The starting design was an antibody Fv set against a helical face and neighbouring strands of a DUF3168 domain-containing protein.

Target sequence: MADLQSALFSRLTTALSGSIGTRAYWSKVPQGAAMPYLRMQTVSDPRPEHLGGYDESRITRVQVDVFSRSYAEARAISESIISAVAQPATVAGVKFGRTKAEGPRDLGEDVEGVGYVHRLSLDLLAEHSLA

Starting design: VH: DVQLQESGPSLVKPSQTLSLTCSVTGDSITSGVWSWIRKFPGNRLEYMGFVGLSGYTYYNPSLKSRISITRDTSKNQYYLDLNSVTTEDTATYYCANDPRGYWGQGTLVTVSA VL: DIVLTQSPATLSVTPGNSVSLSCRASQSISDHLHWYQQKSHESPRLLIKYANELESGIPSRFSGSGSGTDFTLSINSVETEDFGMYFCQQDFGPLETFGGGTKLEIK

Predicted complex (target, then binder):
């Protein structure tokens, strides 16, 4: 079953496999996950305002956080995400339009038991529909 | 084992462009962060910039108008171009793979008439 | 720019004695302070990452401590192979910077 979460996971892990492998997580990150990794969260997914149907494309706002102990690594990954989603593509049965990116925002913090972790946060405005 | 090796001219005239190559073995430059760092006479180290995933570049603001870092993924090499050099650009130039701590051996470039 | 100030500039020591090298940051960098060794005509070698994490293959006589702005590299029982330059480096901010170095030399 094609859906945005599976398609975006596939799109980003394919583009970034050399740095994050498959470490891209929707909402919950496994305890002790190796860095670098991504966390993805839906921020808004506005409902269609149409009589009788919902098969149109829609824009979902997805926050993508890049976690790394290295600022340079986090920054390079964030820019690669922006580049990877810039052009339309069909991935895993989902058609993506041009995805607009906002950020990155530096939201890093000290993490107990680890030390300071860089967190570069992007919002992706993902226009998508079923292929 | 990742290995980095700098190459290029050892003498450059003022106002010319300093061009160096870093050849990388043991890892692909298409992943990670690949940097240039220089060491001046008197042991001062200066981070110059990097090229990263997808070709994104970062440059030290003090050099931004004069520096270019590029790469050729088919040769597994990345490059430094520093324009309009002066004698103050005389230094040992290193390529490095941060954050993993791998460095080349360094190459001394002298800028002299 | 985050400025790293190393002291002393030169440290003379008899092999077998222990030493401490200081690095002070101009603003907090949490634990993002790394220590390198550079011997004559060699590339820098990473010793300590993130203030206190010993790099693989580095002898246990090396250790690091500190957080925030004040950091120390300690060498317990200096050996003749330890003489050379030591640099601290930070990567907390967008621009990496290095300290001015400490030369460790035989007394």
């Amino acid at each position: 079953m094609a859906d945005l979460q599976s398609a975006l996971f596939s799109r980003l892990t394919t583009a970034l496999s050399g740095s994050i492998g498959t470490r891209a997580y929707w909402s919950k990150v496994p305890q002790g996950a190796a860095m670098p990794y991504l966390r993805m969260q839906t921020v808004s997914d506005p409902r269609p305002e149409h009589l009788g149907g919902y098969d149109e494309s829609r824009i979902t706002r997805v926050q993508v956080d890049v976690f790394s102990r290295s600022y340079a690594e986090a920054r390079a990954i964030s820019e690669s995400i922006i580049s990877a989603v810039a052009q339309p593509a069909t991935v895993a049965g989902v058609k993506f339009g041009r995805t607009k990116a906002e950020g990155p925002r530096d939201l890093g913090e000290d993490v107990e038991g680890v030390g300071y972790v860089h967190r570069l946060s992007l919002d992706l405005l993902a226009e998508h529909s079923l292929a | 084992d990742v290995q980095l090796q700098e190459s290029g001219p050892s003498l450059v005239k003022p106002s010319q462009t300093l061009s160096l190559t870093c050849s990388v073995t043991g890892d692909s430059i298409t992943s990670g962060v690949w940097s240039w760092i220089r060491k001046f006479p008197g042991n001062r180290l200066e981070y110059m910039g990097f090229v990263g995933l997808s070709g994104y570049t970062y440059y030290n603001p003090s050099l931004k108008s004069r520096i270019s870092i590029t790469r050729d993924t088919s040769k597994n090499q990345y490059y430094l171009d520093l324009n309009s050099v002066t004698t103050e650009d005389t230094a040992t130039y290193y390529c490095a793979n941060d954050p993993r701590g791998y460095w080349g051996q360094g190459t001394l470039v002298t800028v002299s008439a | 720019d985050i400025v790293l100030t190393q002291s002393p500039a030169t440290l003379s020591v008899t092999p077998g004695n222990s030493v401490s090298l200081s690095c002070r940051a101009s603003q907090s960098i949490s634990d993002h302070l790394h220590w390198y060794q550079q011997k004559s005509h060699e590339s820098p070698r990473l010793l300590i990452k993130y203030a206190n994490e010993l790099e693989s293959g580095i002898p246990s006589r090396f250790s690091g401590s500190g957080s925030g702005t004040d950091f120390t590299l300690s060498i317990n029982s200096v050996e003749t192979e330890d003489f050379g330059m030591y640099f601290c480096q930070q990567d907390f901010g967008p621009l990496e910077t290095f300290g001015g170095g400490t030369k460790l030399e035989i007394k």

Residues are numbered sequentially along each chain, not by an antibody convention. The heavy chain lay over the target's helices, with CDR-H2 against the stretch from A72 to S80. The light chain met the target's loop residue R69, the nearby Y71, and the strand residues D110 and Y116. All structures and binding outcomes here were computed, and none was measured.

## Mutant 1: heavy-chain T30S

Heavy-chain T30, in CDR-H1, had no steady contact with the target. Trimming it to serine brought a predicted gain in affinity, and the mutant became the working design.

The serine made no steady contact either, but heavy-chain S31 now hydrogen-bonded to the backbone of target G18, and heavy-chain V33 rested against target E73. Removing a methyl group may have let the loop settle closer.

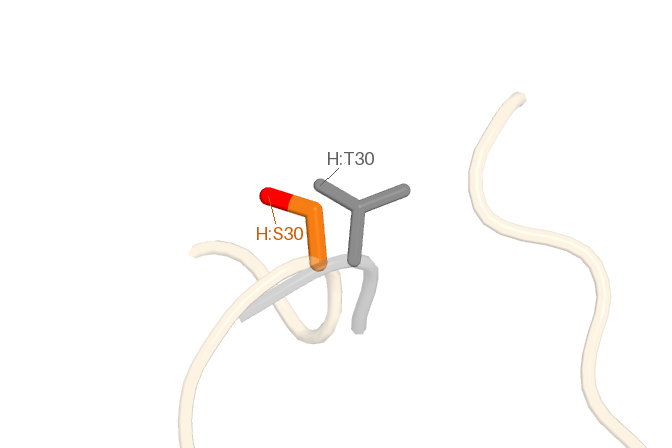
Heavy-chain T30S has no target residue near enough to draw; in the close-ups, old side chains are gray, new ones orange and target residues blue. Only one of the repeated predictions is pictured each time, with dashes for its possible hydrogen bonds; the description keeps to bonds found in a majority of the models.

## Mutant 2: heavy-chain S54R + light-chain D91N

Heavy-chain S54, in CDR-H2, lay against target S80 and hydrogen-bonded to it, while light-chain D91, in CDR-L3, only grazed target Y71 and H118. The pair was predicted to make the binder much less potent than the working design and was discarded.

The arginine still touched S80, but its hydrogen bond went to target S83. The asparagine remained peripheral. Light-chain H32 gained a hydrogen bond to target H118, and light-chain E53 a salt bridge to target R69. A long side chain may fit poorly beside the helix, but the effects of the two changes could not be separated.

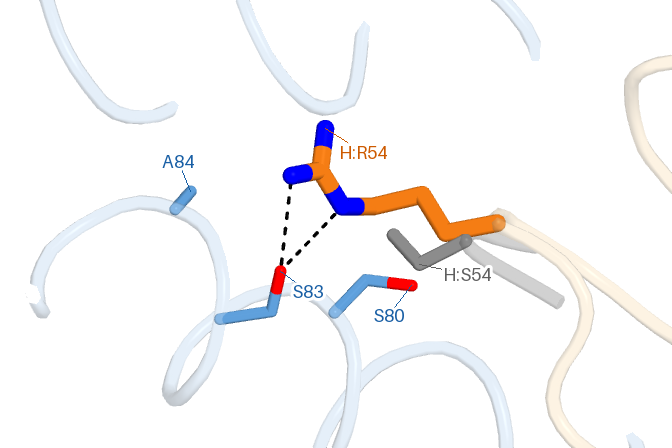
Heavy-chain S54R is shown with target S80, S83 and A84.

## Mutant 3: light-chain Y50F

Light-chain Y50, in CDR-L2, lay against target R69. With phenylalanine in its place, modelled binding held steady, and the working design kept its tyrosine.

The new ring met R69 as the old one had, suggesting that the hydroxyl added little in this setting. Either aromatic face can pair with an arginine's flat, positively charged guanidinium group.

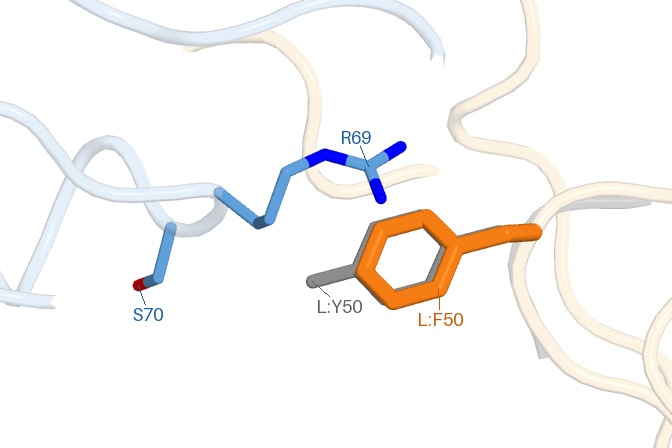
Light-chain Y50F is shown with target R69 and S70.

## Mutant 4: heavy-chain Y56Q + light-chain G93V

Heavy-chain Y56, in CDR-H2, covered target R75 and E79, and light-chain G93, in CDR-L3, brushed target Y71. Together the changes gave a large predicted loss of affinity, and neither was kept.

The mutant could not be placed on the target with confidence, so its contacts were unknown. Losing a broad ring over the helix or putting a branched residue in place of a flexible glycine could each have been responsible.

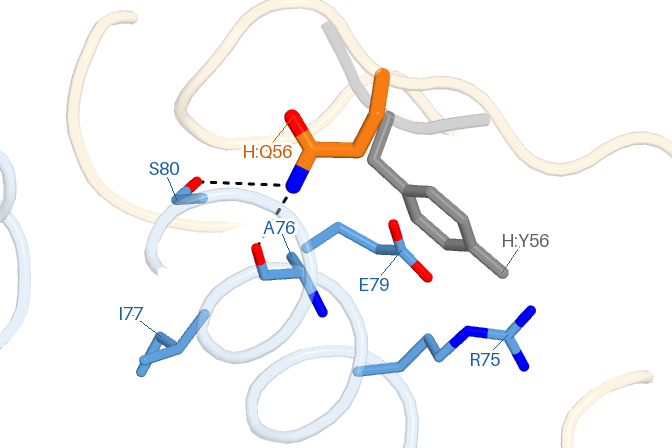
Heavy-chain Y56Q is shown with target R75, A76, I77, E79 and S80.

## Mutant 5: heavy-chain G52W

Heavy-chain G52, in CDR-H2, made only glancing contact with target A76. Tryptophan there was expected to weaken binding greatly, so the glycine stayed.

The indole reached target S19, E73, A76 and I77 and hydrogen-bonded to S80. However, heavy-chain S31, S54 and P99 lost their packing against target G18, S80 and S70, respectively. The ring probably acted as a wedge, making its own contacts while lifting the heavy-chain loops away.

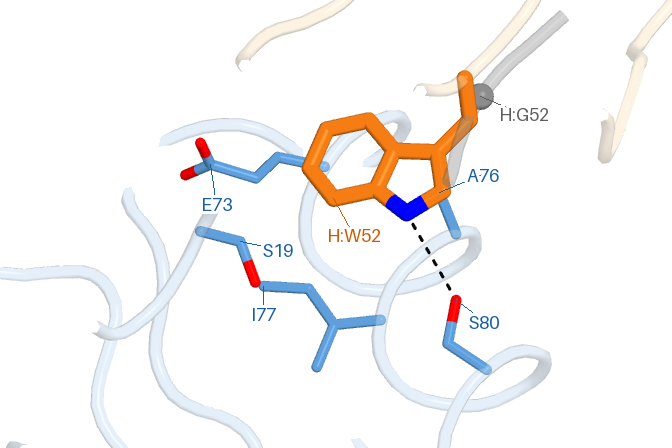
Heavy-chain G52W is shown with target S19, E73, A76, I77 and S80.

## Mutant 6: light-chain D31T + P94L

Light-chain D31, in CDR-L1, formed a salt bridge with target R69 and a hydrogen bond to the backbone of target Y116. Light-chain P94, in CDR-L3, sat against target Y71. Predicted binding deteriorated with both replaced, and the working design stood.

The threonine only skimmed target G115 and Y116, though light-chain E53 took up a salt bridge to R69 and light-chain H32 bonded to the Y116 backbone. The leucine touched target Y71, A72 and R75. That wider reach may not have made up for losing the aspartate's charge or the proline's rigidity.

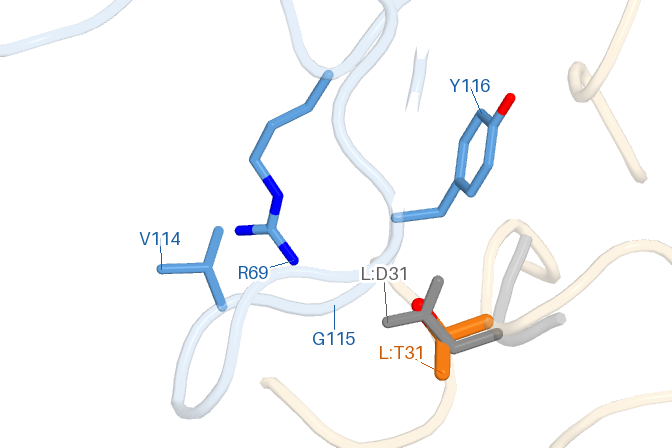
Light-chain D31T is shown with target R69, V114, G115 and Y116.

## Mutant 7: light-chain G93A

This change added a methyl group to light-chain G93, which lightly touched target Y71. The computed result was a loss of affinity, and the change was dropped.

The alanine had no steady target contact, and neighbouring light-chain F92 lost a backbone hydrogen bond to target H118. Glycine probably permitted a loop shape that supported this bond, which would also fit the result of mutant 4, with valine here.

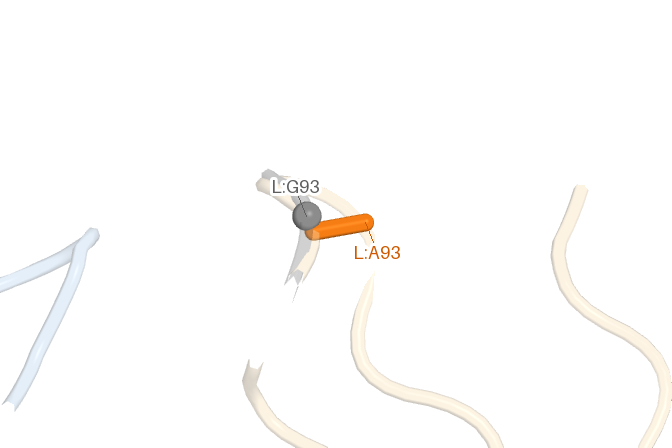
Light-chain G93A is shown with no target residue close enough to draw.

## Mutant 8: heavy-chain P99E + light-chain Y50L

Heavy-chain P99, in CDR-H3, rested on target S70, and light-chain Y50 on target R69. Replacing both was predicted to leave a far less potent binder, and the mutant was set aside.

No reliable bound arrangement emerged. Glutamate may have brought unwelcome charge near target E73, and leucine lacked the ring that had faced R69, but this mutant alone could not apportion the loss.

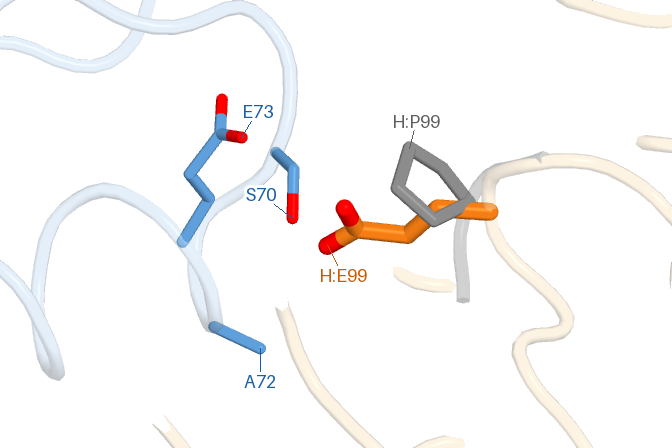
Heavy-chain P99E, laid onto the earlier design's pose, is shown with target S70, A72 and E73.

## Mutant 9: light-chain D31T

Light-chain D31, partner to target R69 and the Y116 backbone, was now changed to threonine alone. Modelled binding stayed about level, and the aspartate was retained.

The threonine merely brushed target V114, G115 and Y116. Light-chain E53 bridged to R69, while light-chain S30 and H32 bonded to the Y116 backbone. These substitutes apparently compensated, even though S30 no longer packed against Y116 and the heavy-chain contacts gained in mutant 1 disappeared. The loss in mutant 6 therefore pointed to P94L, alone or in combination.

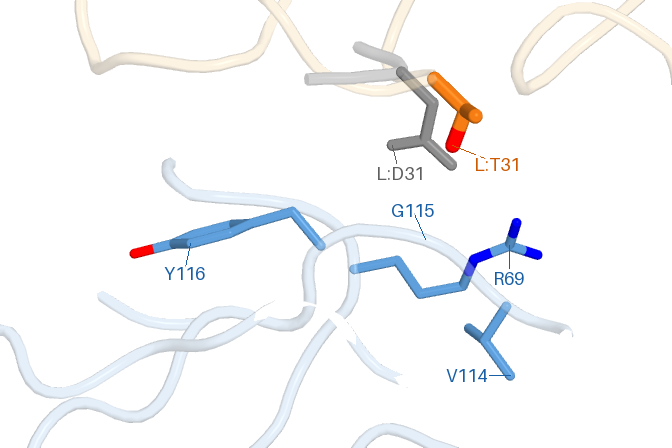
Light-chain D31T is shown with target R69, V114, G115 and Y116.

## Mutant 10: light-chain Y50L

Leucine replaced light-chain Y50, against target R69, with no accompanying change. Predicted affinity fell steeply, and the tyrosine stayed.

Leucine still touched R69, so contact alone did not explain the result. Since phenylalanine had been tolerated, the arginine seemed to favor an aromatic face over a merely hydrophobic one. This change could by itself account for a large loss like that of mutant 8.

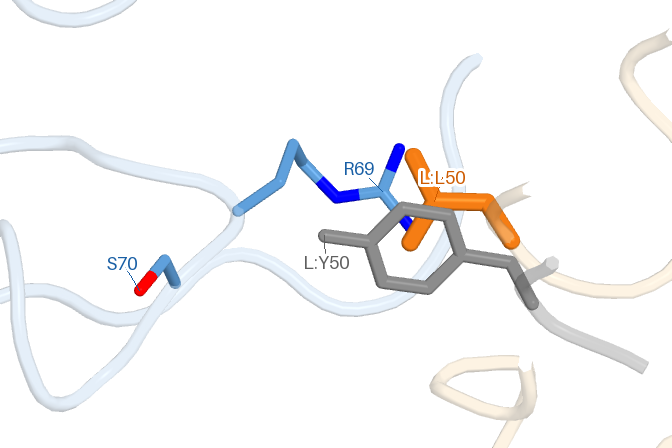
Light-chain Y50L is shown with target R69 and S70.

## Mutant 11: light-chain D31I

Isoleucine took the place of light-chain D31, which bonded to target R69 and the Y116 backbone. The binder was expected to be less potent, and the change was not adopted.

The isoleucine grazed target R69 and V114. Light-chain E53 again bridged to R69, but no replacement bonds to the Y116 backbone appeared, as they had with threonine. A larger, nonpolar side chain seemed less suited to this polar spot.

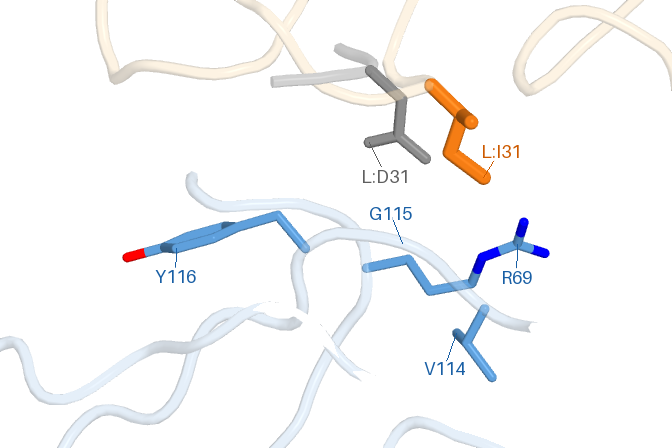
Light-chain D31I is shown with target R69, V114, G115 and Y116.

## Mutant 12: light-chain S30R + F92L

Light-chain S30, in CDR-L1, hydrogen-bonded to target D110 and touched target Y116. Light-chain F92, in CDR-L3, also lay against Y116 and made a backbone hydrogen bond to target H118. Predicted binding improved, and both changes entered the working design.

The arginine formed a salt bridge with D110 while still contacting Y116, and the leucine preserved both of the phenylalanine's interactions. Light-chain Y50 gained a hydrogen bond to the backbone of target R69 and light-chain E53 a salt bridge to its side chain, while heavy-chain S31 lost its bond to target G18. Charge pairing with D110 was a plausible source of the gain, but neither change was tested alone.

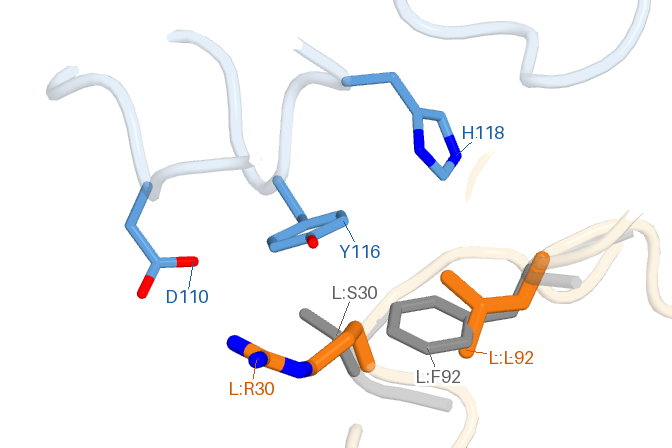
Light-chain S30R and F92L are shown with target D110, Y116 and H118.

## Mutant 13: light-chain Y50D

Light-chain Y50 now both lay against target R69 and bonded to its backbone. Aspartate here gave a large predicted loss of affinity and was not carried forward.

It touched R69 and formed a salt bridge, but the backbone bond was gone. Light-chain H32 moved against R69 and took over the bond to the target Y116 backbone from light-chain D31. An opposite charge apparently could not replace the ring, perhaps because light-chain D31 and E53 already supplied acidic partners.

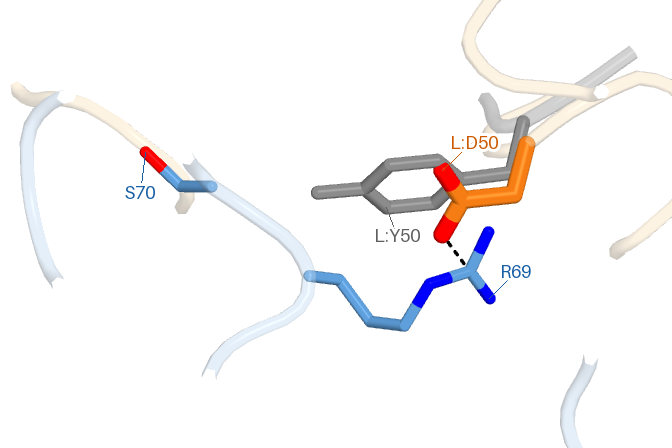
Light-chain Y50D is shown with target R69 and S70.

## Mutant 14: light-chain R30D + Y50V

Light-chain R30 paired with target D110 and touched Y116, while light-chain Y50 engaged target R69. The two changes were predicted to make the binder far less potent, and the working design was left as it was.

The aspartate kept contact with Y116 but lost the salt bridge, leaving like charges near each other. Valine touched R69 without bonding to its backbone, and light-chain H32 and D31 traded roles as in mutant 13. Both charge reversal and loss of the ring could have contributed.

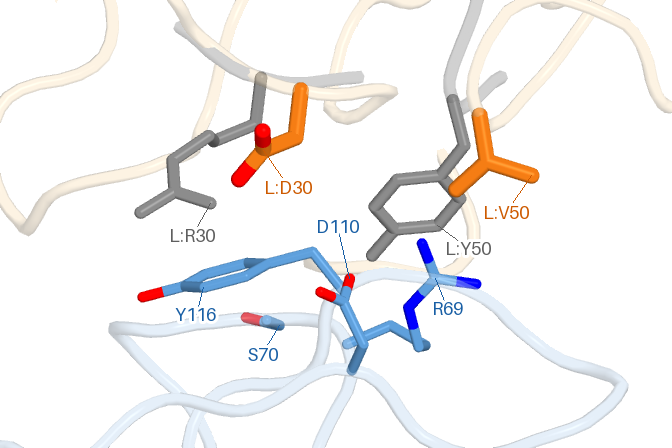
Light-chain R30D and Y50V are shown with target R69, S70, D110 and Y116.

## The final design and the target's preferences

The best design was mutant 12, carrying heavy-chain T30S and light-chain S30R + F92L. It was predicted to bind far better than the starting design, with moderate confidence in the modelled interface.

Final design: VH: DVQLQESGPSLVKPSQTLSLTCSVTGDSISSGVWSWIRKFPGNRLEYMGFVGLSGYTYYNPSLKSRISITRDTSKNQYYLDLNSVTTEDTATYYCANDPRGYWGQGTLVTVSA VL: DIVLTQSPATLSVTPGNSVSLSCRASQSIRDHLHWYQQKSHESPRLLIKYANELESGIPSRFSGSGSGTDFTLSINSVETEDFGMYFCQQDLGPLETFGGGTKLEIK

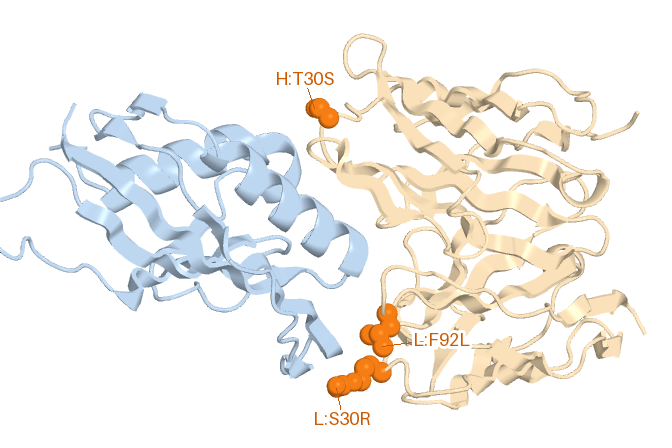
The whole final complex is shown with the target pale blue, the binder pale orange and the side chains that differ from the start as orange spheres.

Around target R69, the predictions favored an aromatic ring at light-chain 50, flanked by acidic light-chain E53 and D31, although threonine could stand in at 31. Toward target D110 and Y116, they favored arginine at light-chain 30 together with leucine at 92. Light-chain G93 and P94, beside target Y71, appeared best left alone.

On the target's helices, they favored a close fit, with small residues at heavy-chain 30, 52 and perhaps 54. Heavy-chain V33, F50, L53 and Y56 covered the surface from target A72 to E79, though none was changed in isolation. The predictions argued against aliphatic or acidic residues at light-chain 50, isoleucine at light-chain 31, a side chain at light-chain 93, and bulk at heavy-chain 52, even where a replacement made new contacts.